# Mutations in a nanobody designed against Cas2

The target was the CRISPR-associated endoribonuclease Cas2 from Pseudomonadota.

Target sequence: MKWIIAYDIADKKRLTRAHRYLRNIAIPLQNSTFLFSGSLKALETHFAVLTANLNAKEDDVRAYPLYGKLYNLGQRALPEGILLIDFPETHLARLPENP

Starting nanobody, numbered sequentially along the chain: QVQLVESGGGLVQAGGSLRLSCAASGLTFSTYTMAWFRRAPGKEREFVAAIFGSTGITYYADSVKGRFTISRDHAKNTVSLQMNSLRPEDTAVYYCAALRFALTNRPYLEDEYAYWGQGTRVTVSA

This is the structural model for those sequences.
């Protein structure tokens, strides 16, 4: 199962600790966004560790299930190294160009 | 299509107990965090309790800790709220809710929930 973990952490020290933890268990997708592969139980366990020292009033952490396909509406390339994992099928959607 | 249907509301005397149930249908992802909120007459909707989908980690509003218990039955795809030692101030319409996403560190914020039931009325008489 694949999950998107996204966060907004106000304090620099808490942010650095959270980022270091996430790099050990997941793959960075973009700023403050990671791809986690594992069971819901594993995700919930990591989530409890990740949030244990956060400030719930200032910090926001959430996880989304990743079902189906990724759609990329921009031209930005996926982060380097992501091709070394079982990444979900990605679809690019583009606006029609004038003839 | 996601539907949440509450049941178990009614009239009960102060000091009594009541058990609310919420049946979920159309949730292909029964792993979502589920919650109960309530709205007393003339007041804003407030958080009561929430439960994670797999580990069963729970959160409670301070006003209900020790009296209310949230639980989940994965086989029936239901979430329940056991309410003990009821007080007149517990009188409200109780709503079942589900997150749009799997997890949050802020399960008490109503804006994090995308799916809501229509509510069940609980009246606690003195």
């Amino acid at each position: 199962m694949k999950w998107i973990i996204a966060y907004d952490i106000a304090d620099k020290k808490r942010l650095t600790r959270a980022h270091r933890y996430l790099r050990n268990i997941a793959i960075p997708l973009q700023n403050s966004t990671f791809l986690f592969s594992g069971s819901l139980k594993a995700l919930e366990t990591h989530f409890a560790v990740l949030t244990a020292n956060l400030n719930a009033k200032e910090d926001d952490v959430r996880a989304y299930p990743l079902y189906g396909k990724l759609y990329n509406l921009g031209q930005r390339a996926l982060p380097e190294g992501i091709l070394l994992i079982d990444f979900p099928e990605t679809h690019l959607a583009r606006l029609p160009e004038n003839p | 299509q996601v539907q949440l249907v509450e049941s178990g509301g009614g009239l009960v005397q102060a000091g009594g107990s009541l058990r609310l149930s919420c049946a979920a249908s159309g949730l292909t992802f029964s792993t979502y965090t589920m919650a109960w909120f309530r709205r007393a007459p003339g007041k804003e909707r407030e958080f009561v309790a929430a439960i994670f989908g797999s580990t069963g980690i729970t959160y409670y509003a301070d006003s209900v800790k020790g009296r209310f218990t949230i639980s989940r039955d994965h086989a029936k795809n239901t979430v329940s709220l056991q309410m003990n030692s009821l007080r007149p101030e517990d009188t409200a319409v109780y709503y079942c809710a589900a997150l749009r996403f799997a997890l949050t560190n802020r399960p008490y914020l109503e804006d994090e929930y995308a799916y809501w039931g229509q509510g069940t009325r609980v009246t606690v008489s003195a």

All structures and effects on binding described here were predicted by computation, and none was measured.

## CDR3 and the target's strand, loop and helix

The first variant, N105T in CDR3, ranked far worse than the starting design, which remained the current lead. The binder's Asn105 had rested against target Thr51, Asp60 and Val61. Its side chain had hydrogen-bonded to the backbone of Asp59 and Val61, while its own backbone paired with Val61. No reliable pose emerged with threonine, whose shorter, branched side chain may have been a poor substitute for the amide.

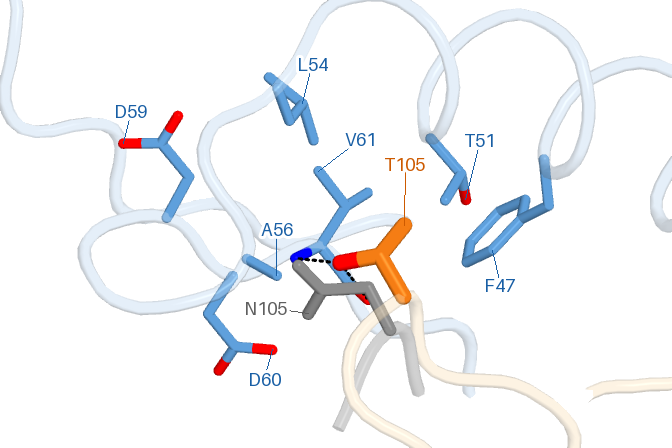
N105T, with the old side chain in gray, the new one in orange and target residues, including Thr51, Asp59 and Val61, in blue. Dashes in these pictures mark polar contacts in a single prediction; the text follows the consensus of the predictions, so the two can differ.

Proline at the same position, N105P, also ranked far worse, and the binder could not be placed with confidence. Proline has neither a backbone NH nor a polar side chain, so it probably could not reproduce the hydrogen bonds to target Asp59 and Val61.

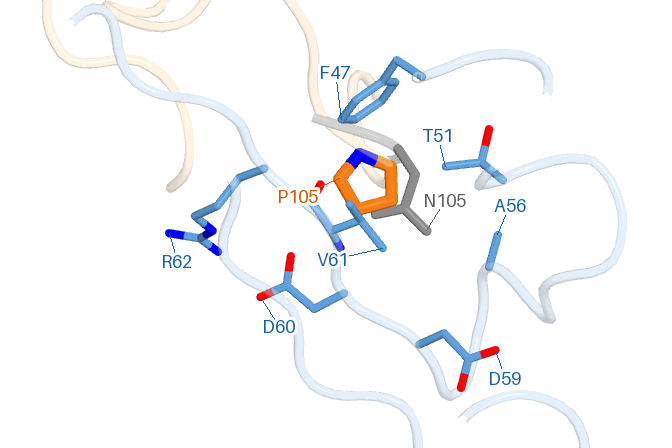
N105P laid onto the earlier design's pose, near target Asp59, Asp60 and Val61.

Reversing the charge at the next CDR3 position, R106E, gave a variant that ranked far worse. The binder's Arg106 had hydrogen-bonded to the backbone of Ala56, Lys57 and Asp59 in a target loop. Glutamate cannot donate such bonds and might have been repelled by the target's acidic stretch from Glu58 to Asp60, although the pose was too uncertain to show this.

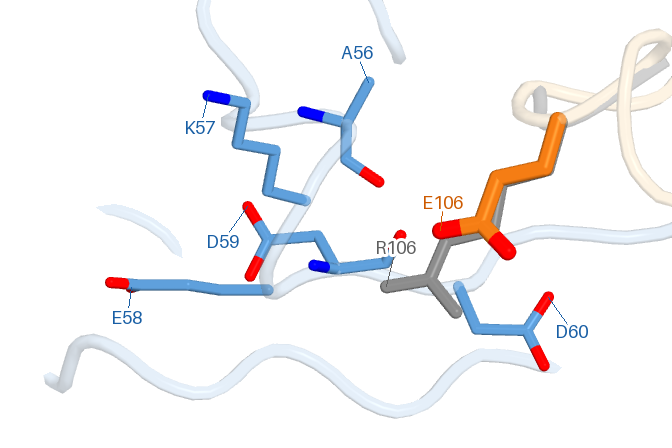
R106E superimposed on the earlier pose, with target residues Ala56 through Asp60.

I57V/L103K, which combined a CDR2 mutation with one in CDR3, ranked far worse than the current lead. The binder's Ile57 had only grazed target Ala48, whereas Leu103 had nestled against Leu43, Glu44, Phe47 and Ala63 and paired with the Ala63 backbone. The variant had no dependable pose. Putting a charged lysine on that largely nonpolar patch seemed the likelier cause, but the mutations were not tested separately.

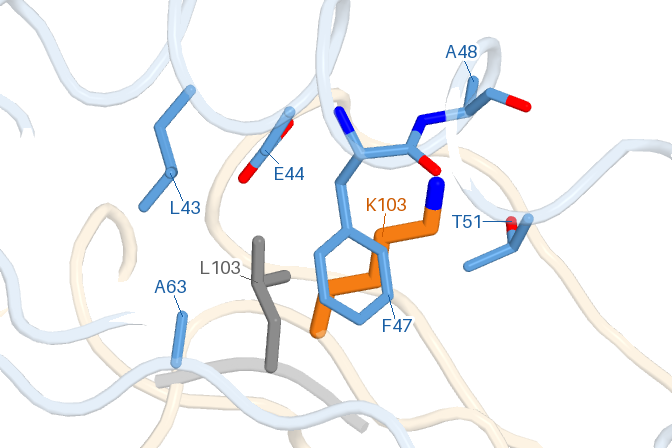
L103K laid onto the earlier pose, among target Leu43, Glu44, Phe47 and Ala63.

With N105F in CDR3, the design again ranked far worse, and its position on the target was unresolved. A phenyl ring offers more nonpolar surface than asparagine but has no hydrogen-bond donor for the backbone of target Asp59 and Val61. Its bulk may also have crowded the site.

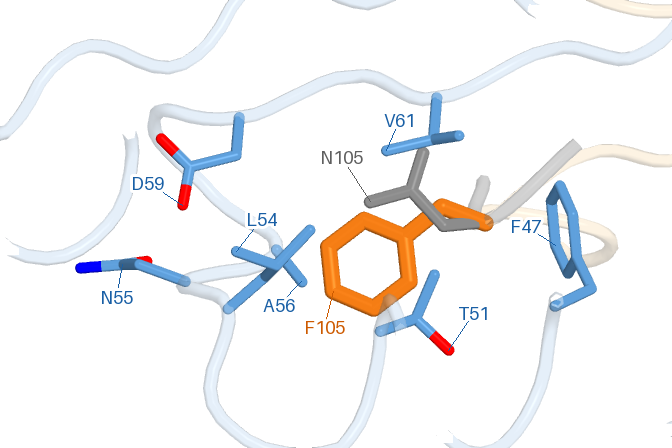
N105F with target Phe47, Thr51, Leu54, Asp59 and Val61.

## CDR1, CDR2 and the flanking CDR3 contacts

The CDR1 mutation F29M ranked worse than the starting design. The binder's Phe29 had made no persistent contact with the target, and the methionine variant gave no trustworthy pose, so contacts did not explain the result. An aromatic ring here may have helped support the shape of CDR1.

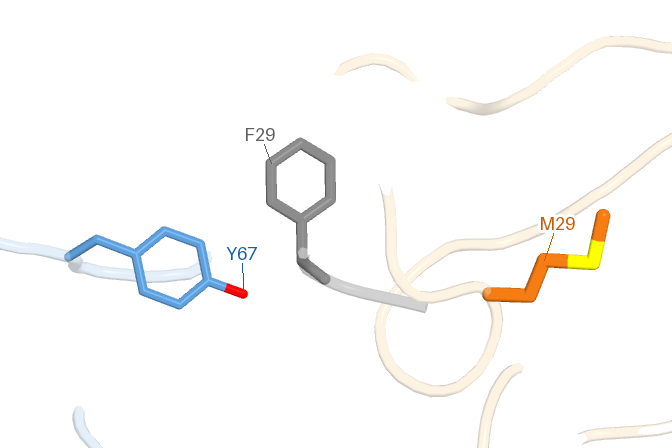
F29M placed on the earlier pose, with target Tyr67.

In CDR2, T55M ranked worse. The binder's Thr55 had lain against Lys41 and Glu44 of the target helix, hydrogen-bonding to Glu44 through both backbone and side chain. The new complex could not be modelled with confidence. Methionine is longer and lacks a hydroxyl, which suggested that a small hydrogen-bond donor was better suited to this carboxylate.

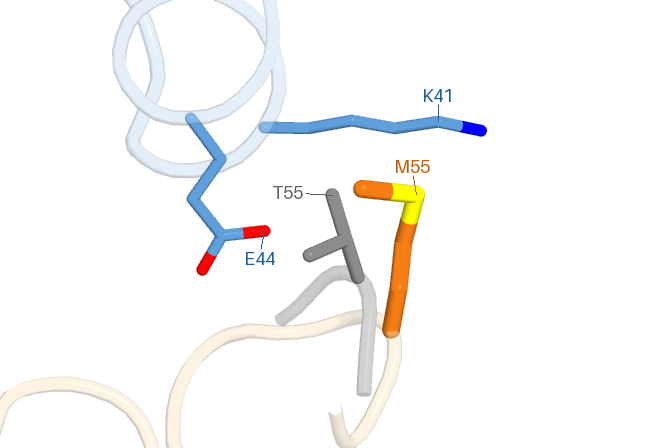
T55M beside target Lys41 and Glu44.

A double mutation in CDR3, A102G/R106S, ranked worse as well. The binder's Ala102 had touched target Trp3 and paired with the Ala63 backbone, but glycine only brushed Ala63 and Pro65. Ser106 kept faint contact with target Ala56 and Asp59 without arginine's hydrogen bonds, and the binder's Phe101 lost its contact with target Arg62. Greater flexibility at one position and shorter reach at the other could each have loosened the loop.

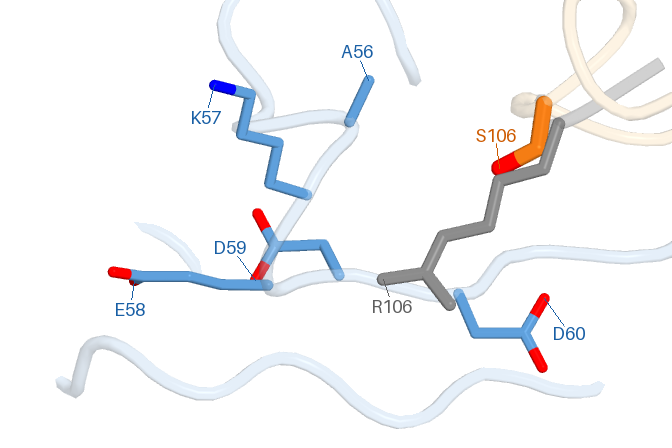
R106S alongside target residues Ala56 through Asp60.

The CDR2 variant S54W/T55N ranked worse than the current lead. The binder's Ser54 had sat against target Leu40 and Lys41, and both original residues had hydrogen-bonded to Glu44. The variant adopted a different pose, in which Trp54 leaned on target Phe47 and Asn55 scarcely reached Thr51. The new aromatic contact apparently did not make up for the bonds to Glu44, though neither mutation could be singled out.

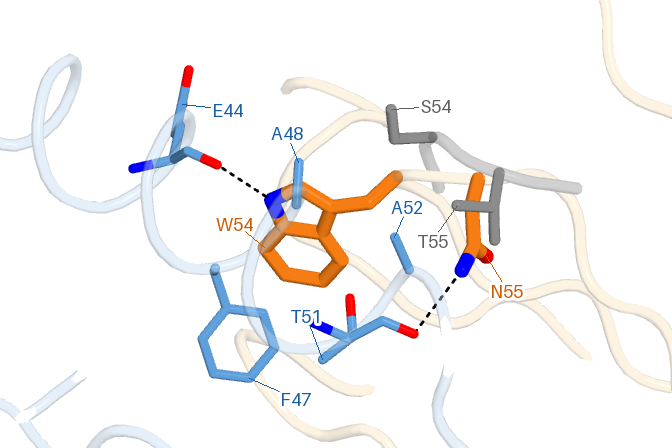
S54W/T55N, with the old binder laid onto the new pose near target Glu44, Phe47 and Thr51.

## Central CDR3 and the edges of the interface

T104S/N105P altered adjacent CDR3 residues and ranked far worse. The binder's Thr104 had made only marginal contact with target Phe47, Val61 and Arg62, while Asn105 had bonded to the target backbone. No reliable arrangement was found for the variant. Because N105P alone had fared similarly, the result said little about serine at position 104.

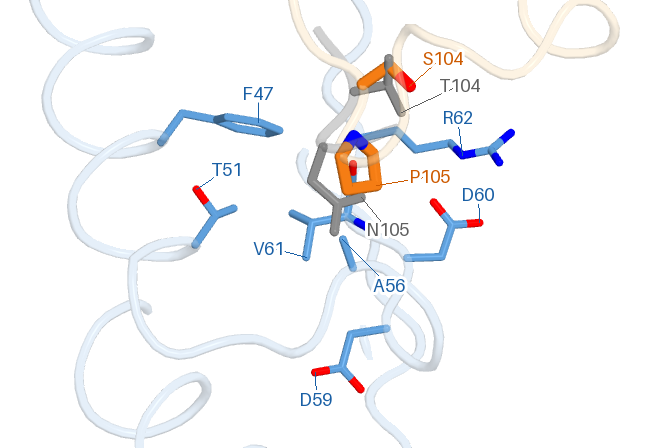
T104S/N105P overlaid on the earlier pose, near target Phe47, Asp59, Val61 and Arg62.

The single CDR3 mutation T104N also ranked far worse, leaving the pose uncertain. Threonine's light contacts with the target did not account for so large an effect. Its branched side chain may have helped shape the backbone between the binder's Leu103 and Asn105, both of which paired with the target strand.

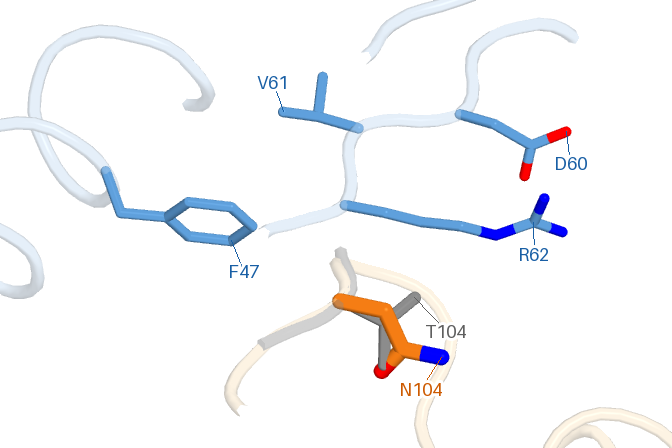
T104N with target Phe47, Asp60, Val61 and Arg62.

Introducing aspartate into both CDR2 and CDR3, T55D/N105D, produced a design that ranked far worse and could not be positioned reliably. The original side chains had hydrogen-bonded to target Glu44 and to the backbone of Asp59 and Val61, respectively. Charged aspartate cannot serve as a donor, and at either site it would have faced acidic target residues, so either mutation or both could have been responsible.

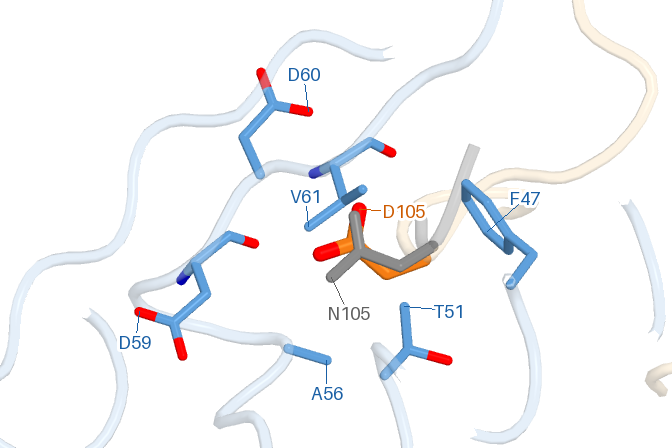
N105D laid onto the earlier pose, beside target Asp59, Asp60 and Val61.

Y32V, in CDR1, ranked far worse than the current lead. The binder's Tyr32 had merely skimmed target Pro65 and Tyr67, and the valine variant had no well-defined pose. Such slight contacts did not explain the size of the drop, and the ring may instead have braced the neighboring binder loops.

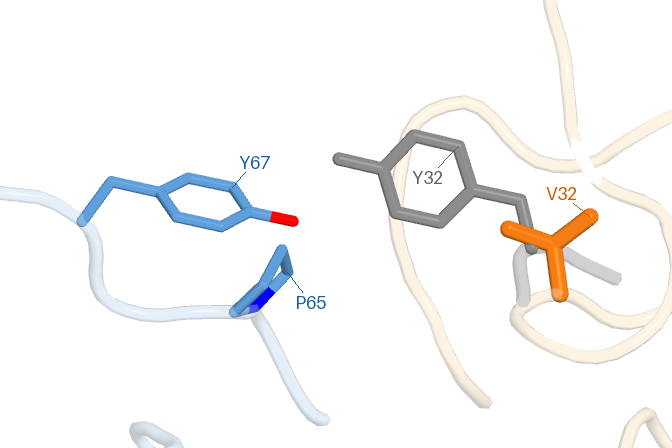
Y32V near target Pro65 and Tyr67.

Glutamine in CDR3, T104Q, likewise ranked far worse, so the starting design was still the current lead. Threonine's glancing contacts with target Phe47, Val61 and Arg62 gave way to an uncertain pose. Together with T104N, this suggested that the loop did not readily accommodate a longer amide side chain here.

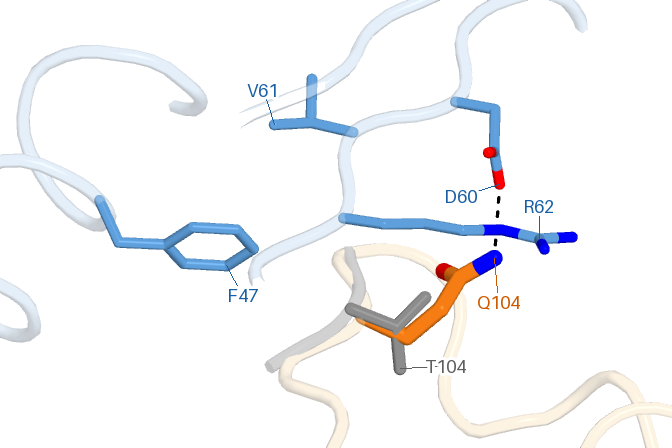
T104Q shown with target Phe47, Asp60, Val61 and Arg62.

## CDR1 and the helix-facing side of CDR2

F29Y in CDR1 ranked better and became the current lead. Like phenylalanine, Tyr29 made no lasting contact with the target, but contacts shifted elsewhere. The binder's Asn105 gained contact with target Phe47 as Phe52 lost it, and Arg106 settled against target Asp60. The binder's Glu112 also came close to Asp60, a potentially unfavorable meeting of like charges. These mixed changes did not clearly explain the gain. Given the result for F29M, an aromatic residue here may have acted indirectly through loop conformation.

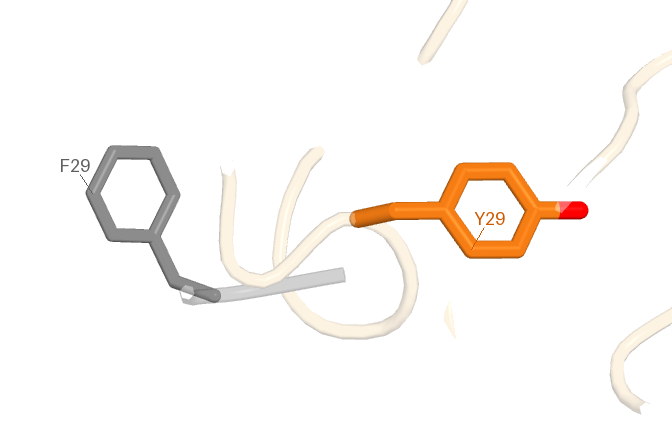
F29Y, with the old binder laid onto the new pose and no target residue close enough to be drawn.

Added to F29Y, the CDR2 pair F52W/T55S ranked better and was carried forward in the current lead. Whereas the binder's Phe52 had rested on target Glu44, the larger Trp52 spanned Glu44, Phe47 and Ala48. Ser55 gave up contact with target Lys41 but kept the backbone and side-chain hydrogen bonds to Glu44, and Asn105 no longer lay against Phe47. Broader coverage of the helix with the hydroxyl preserved was a plausible explanation, although neither mutation was tested alone.

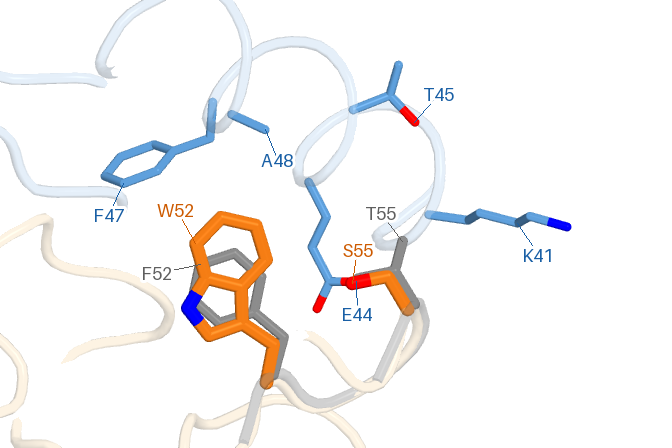
F52W/T55S with target Lys41, Glu44, Thr45, Phe47 and Ala48.

## CDR3 beside target Val61

Against this current lead, the CDR3 variant N105T/P107Y ranked far worse. The binder's Thr105 retained hydrogen bonds to target Asp59 and Val61 and contact with Thr51, while exchanging contact with Asp60 for Phe47. Neither proline nor tyrosine at position 107 engaged the target consistently. These modest differences did not explain the large decline, which might have reflected poorer geometry at position 105, the loss of proline's rigidity, or both.

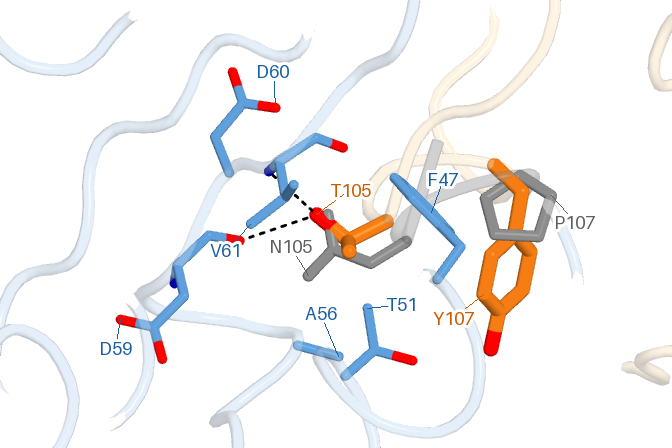
N105T/P107Y with target Phe47, Thr51, Asp59, Asp60 and Val61.

N105T alone, made on the same current lead, ranked far worse too, showing that P107Y was not needed for such a drop. Thr105 lay against target Phe47, Leu54 and Val61 and still hydrogen-bonded to Val61, but lacked asparagine's bond to Asp59 and its contacts with Thr51 and Asp60. Elsewhere, the binder's Trp52 and Leu103 lost their packing against target Ala48 and Ala63, respectively. The exact fit of asparagine therefore appeared to matter more than simply having a polar group here.

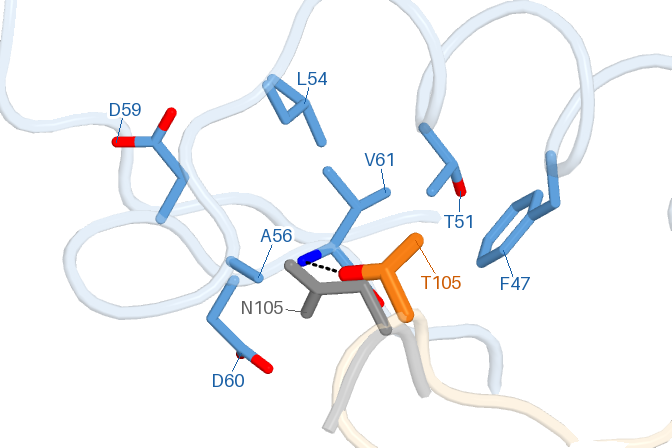
N105T among target Phe47, Thr51, Leu54, Asp59 and Val61.

## The interface as a whole

The best design carried F29Y/F52W/T55S and ranked far better than the starting nanobody. Its interface was predicted with moderate confidence.

Final sequence: QVQLVESGGGLVQAGGSLRLSCAASGLTYSTYTMAWFRRAPGKEREFVAAIWGSSGITYYADSVKGRFTISRDHAKNTVSLQMNSLRPEDTAVYYCAALRFALTNRPYLEDEYAYWGQGTRVTVSA

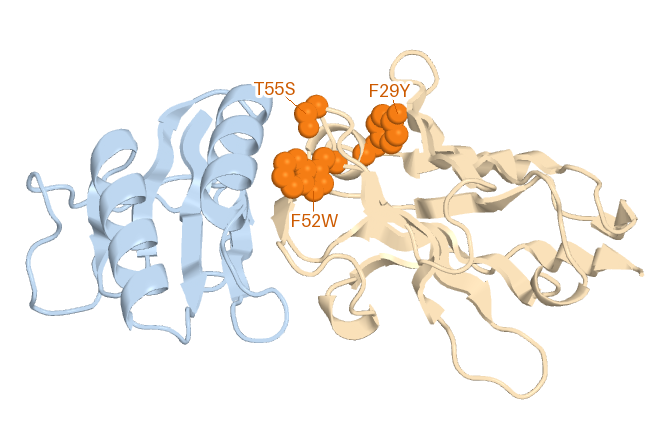
The whole final complex, with the target in pale blue, the binder in pale orange and the side chains changed by F29Y/F52W/T55S as orange spheres.

The predictions favored a CDR3 that paired with the target strand, joining the backbones of Ala102 and Leu103 to target Ala63 and that of Asn105 to Val61. Asparagine was preferred at position 105 over every replacement tested alone. Position 106 suited a long, positive hydrogen-bond donor facing the target loop, and position 103 appeared to suit a nonpolar side chain beside target Leu43 and Phe47. The binder's Phe101 lay against target Arg62 and Tyr64, Tyr108 bonded to the Ala56 backbone, and Glu112 formed a salt bridge with Arg62, but these positions were never varied.

Along the target helix, the favored CDR2 combined a broad aromatic ring at position 52 with small residues at 53 to 55, whose backbones, together with a hydroxyl at 55, bonded to target Glu44. The predictions also favored aromatic residues at binder positions 29 and 32, with tyrosine the best tried at each, and threonine at 104, despite their limited or absent target contact.

The computed rankings argued against proline, threonine or a bulky ring at binder position 105, an acid at 106, amides at 104, methionine at 55 and removal of either CDR1 ring. Lysine at 103, tryptophan at 54, asparagine at 55, aspartate at 55 or 105, and smaller residues at 102 or 106 also appeared best avoided, although that evidence came only from paired mutations.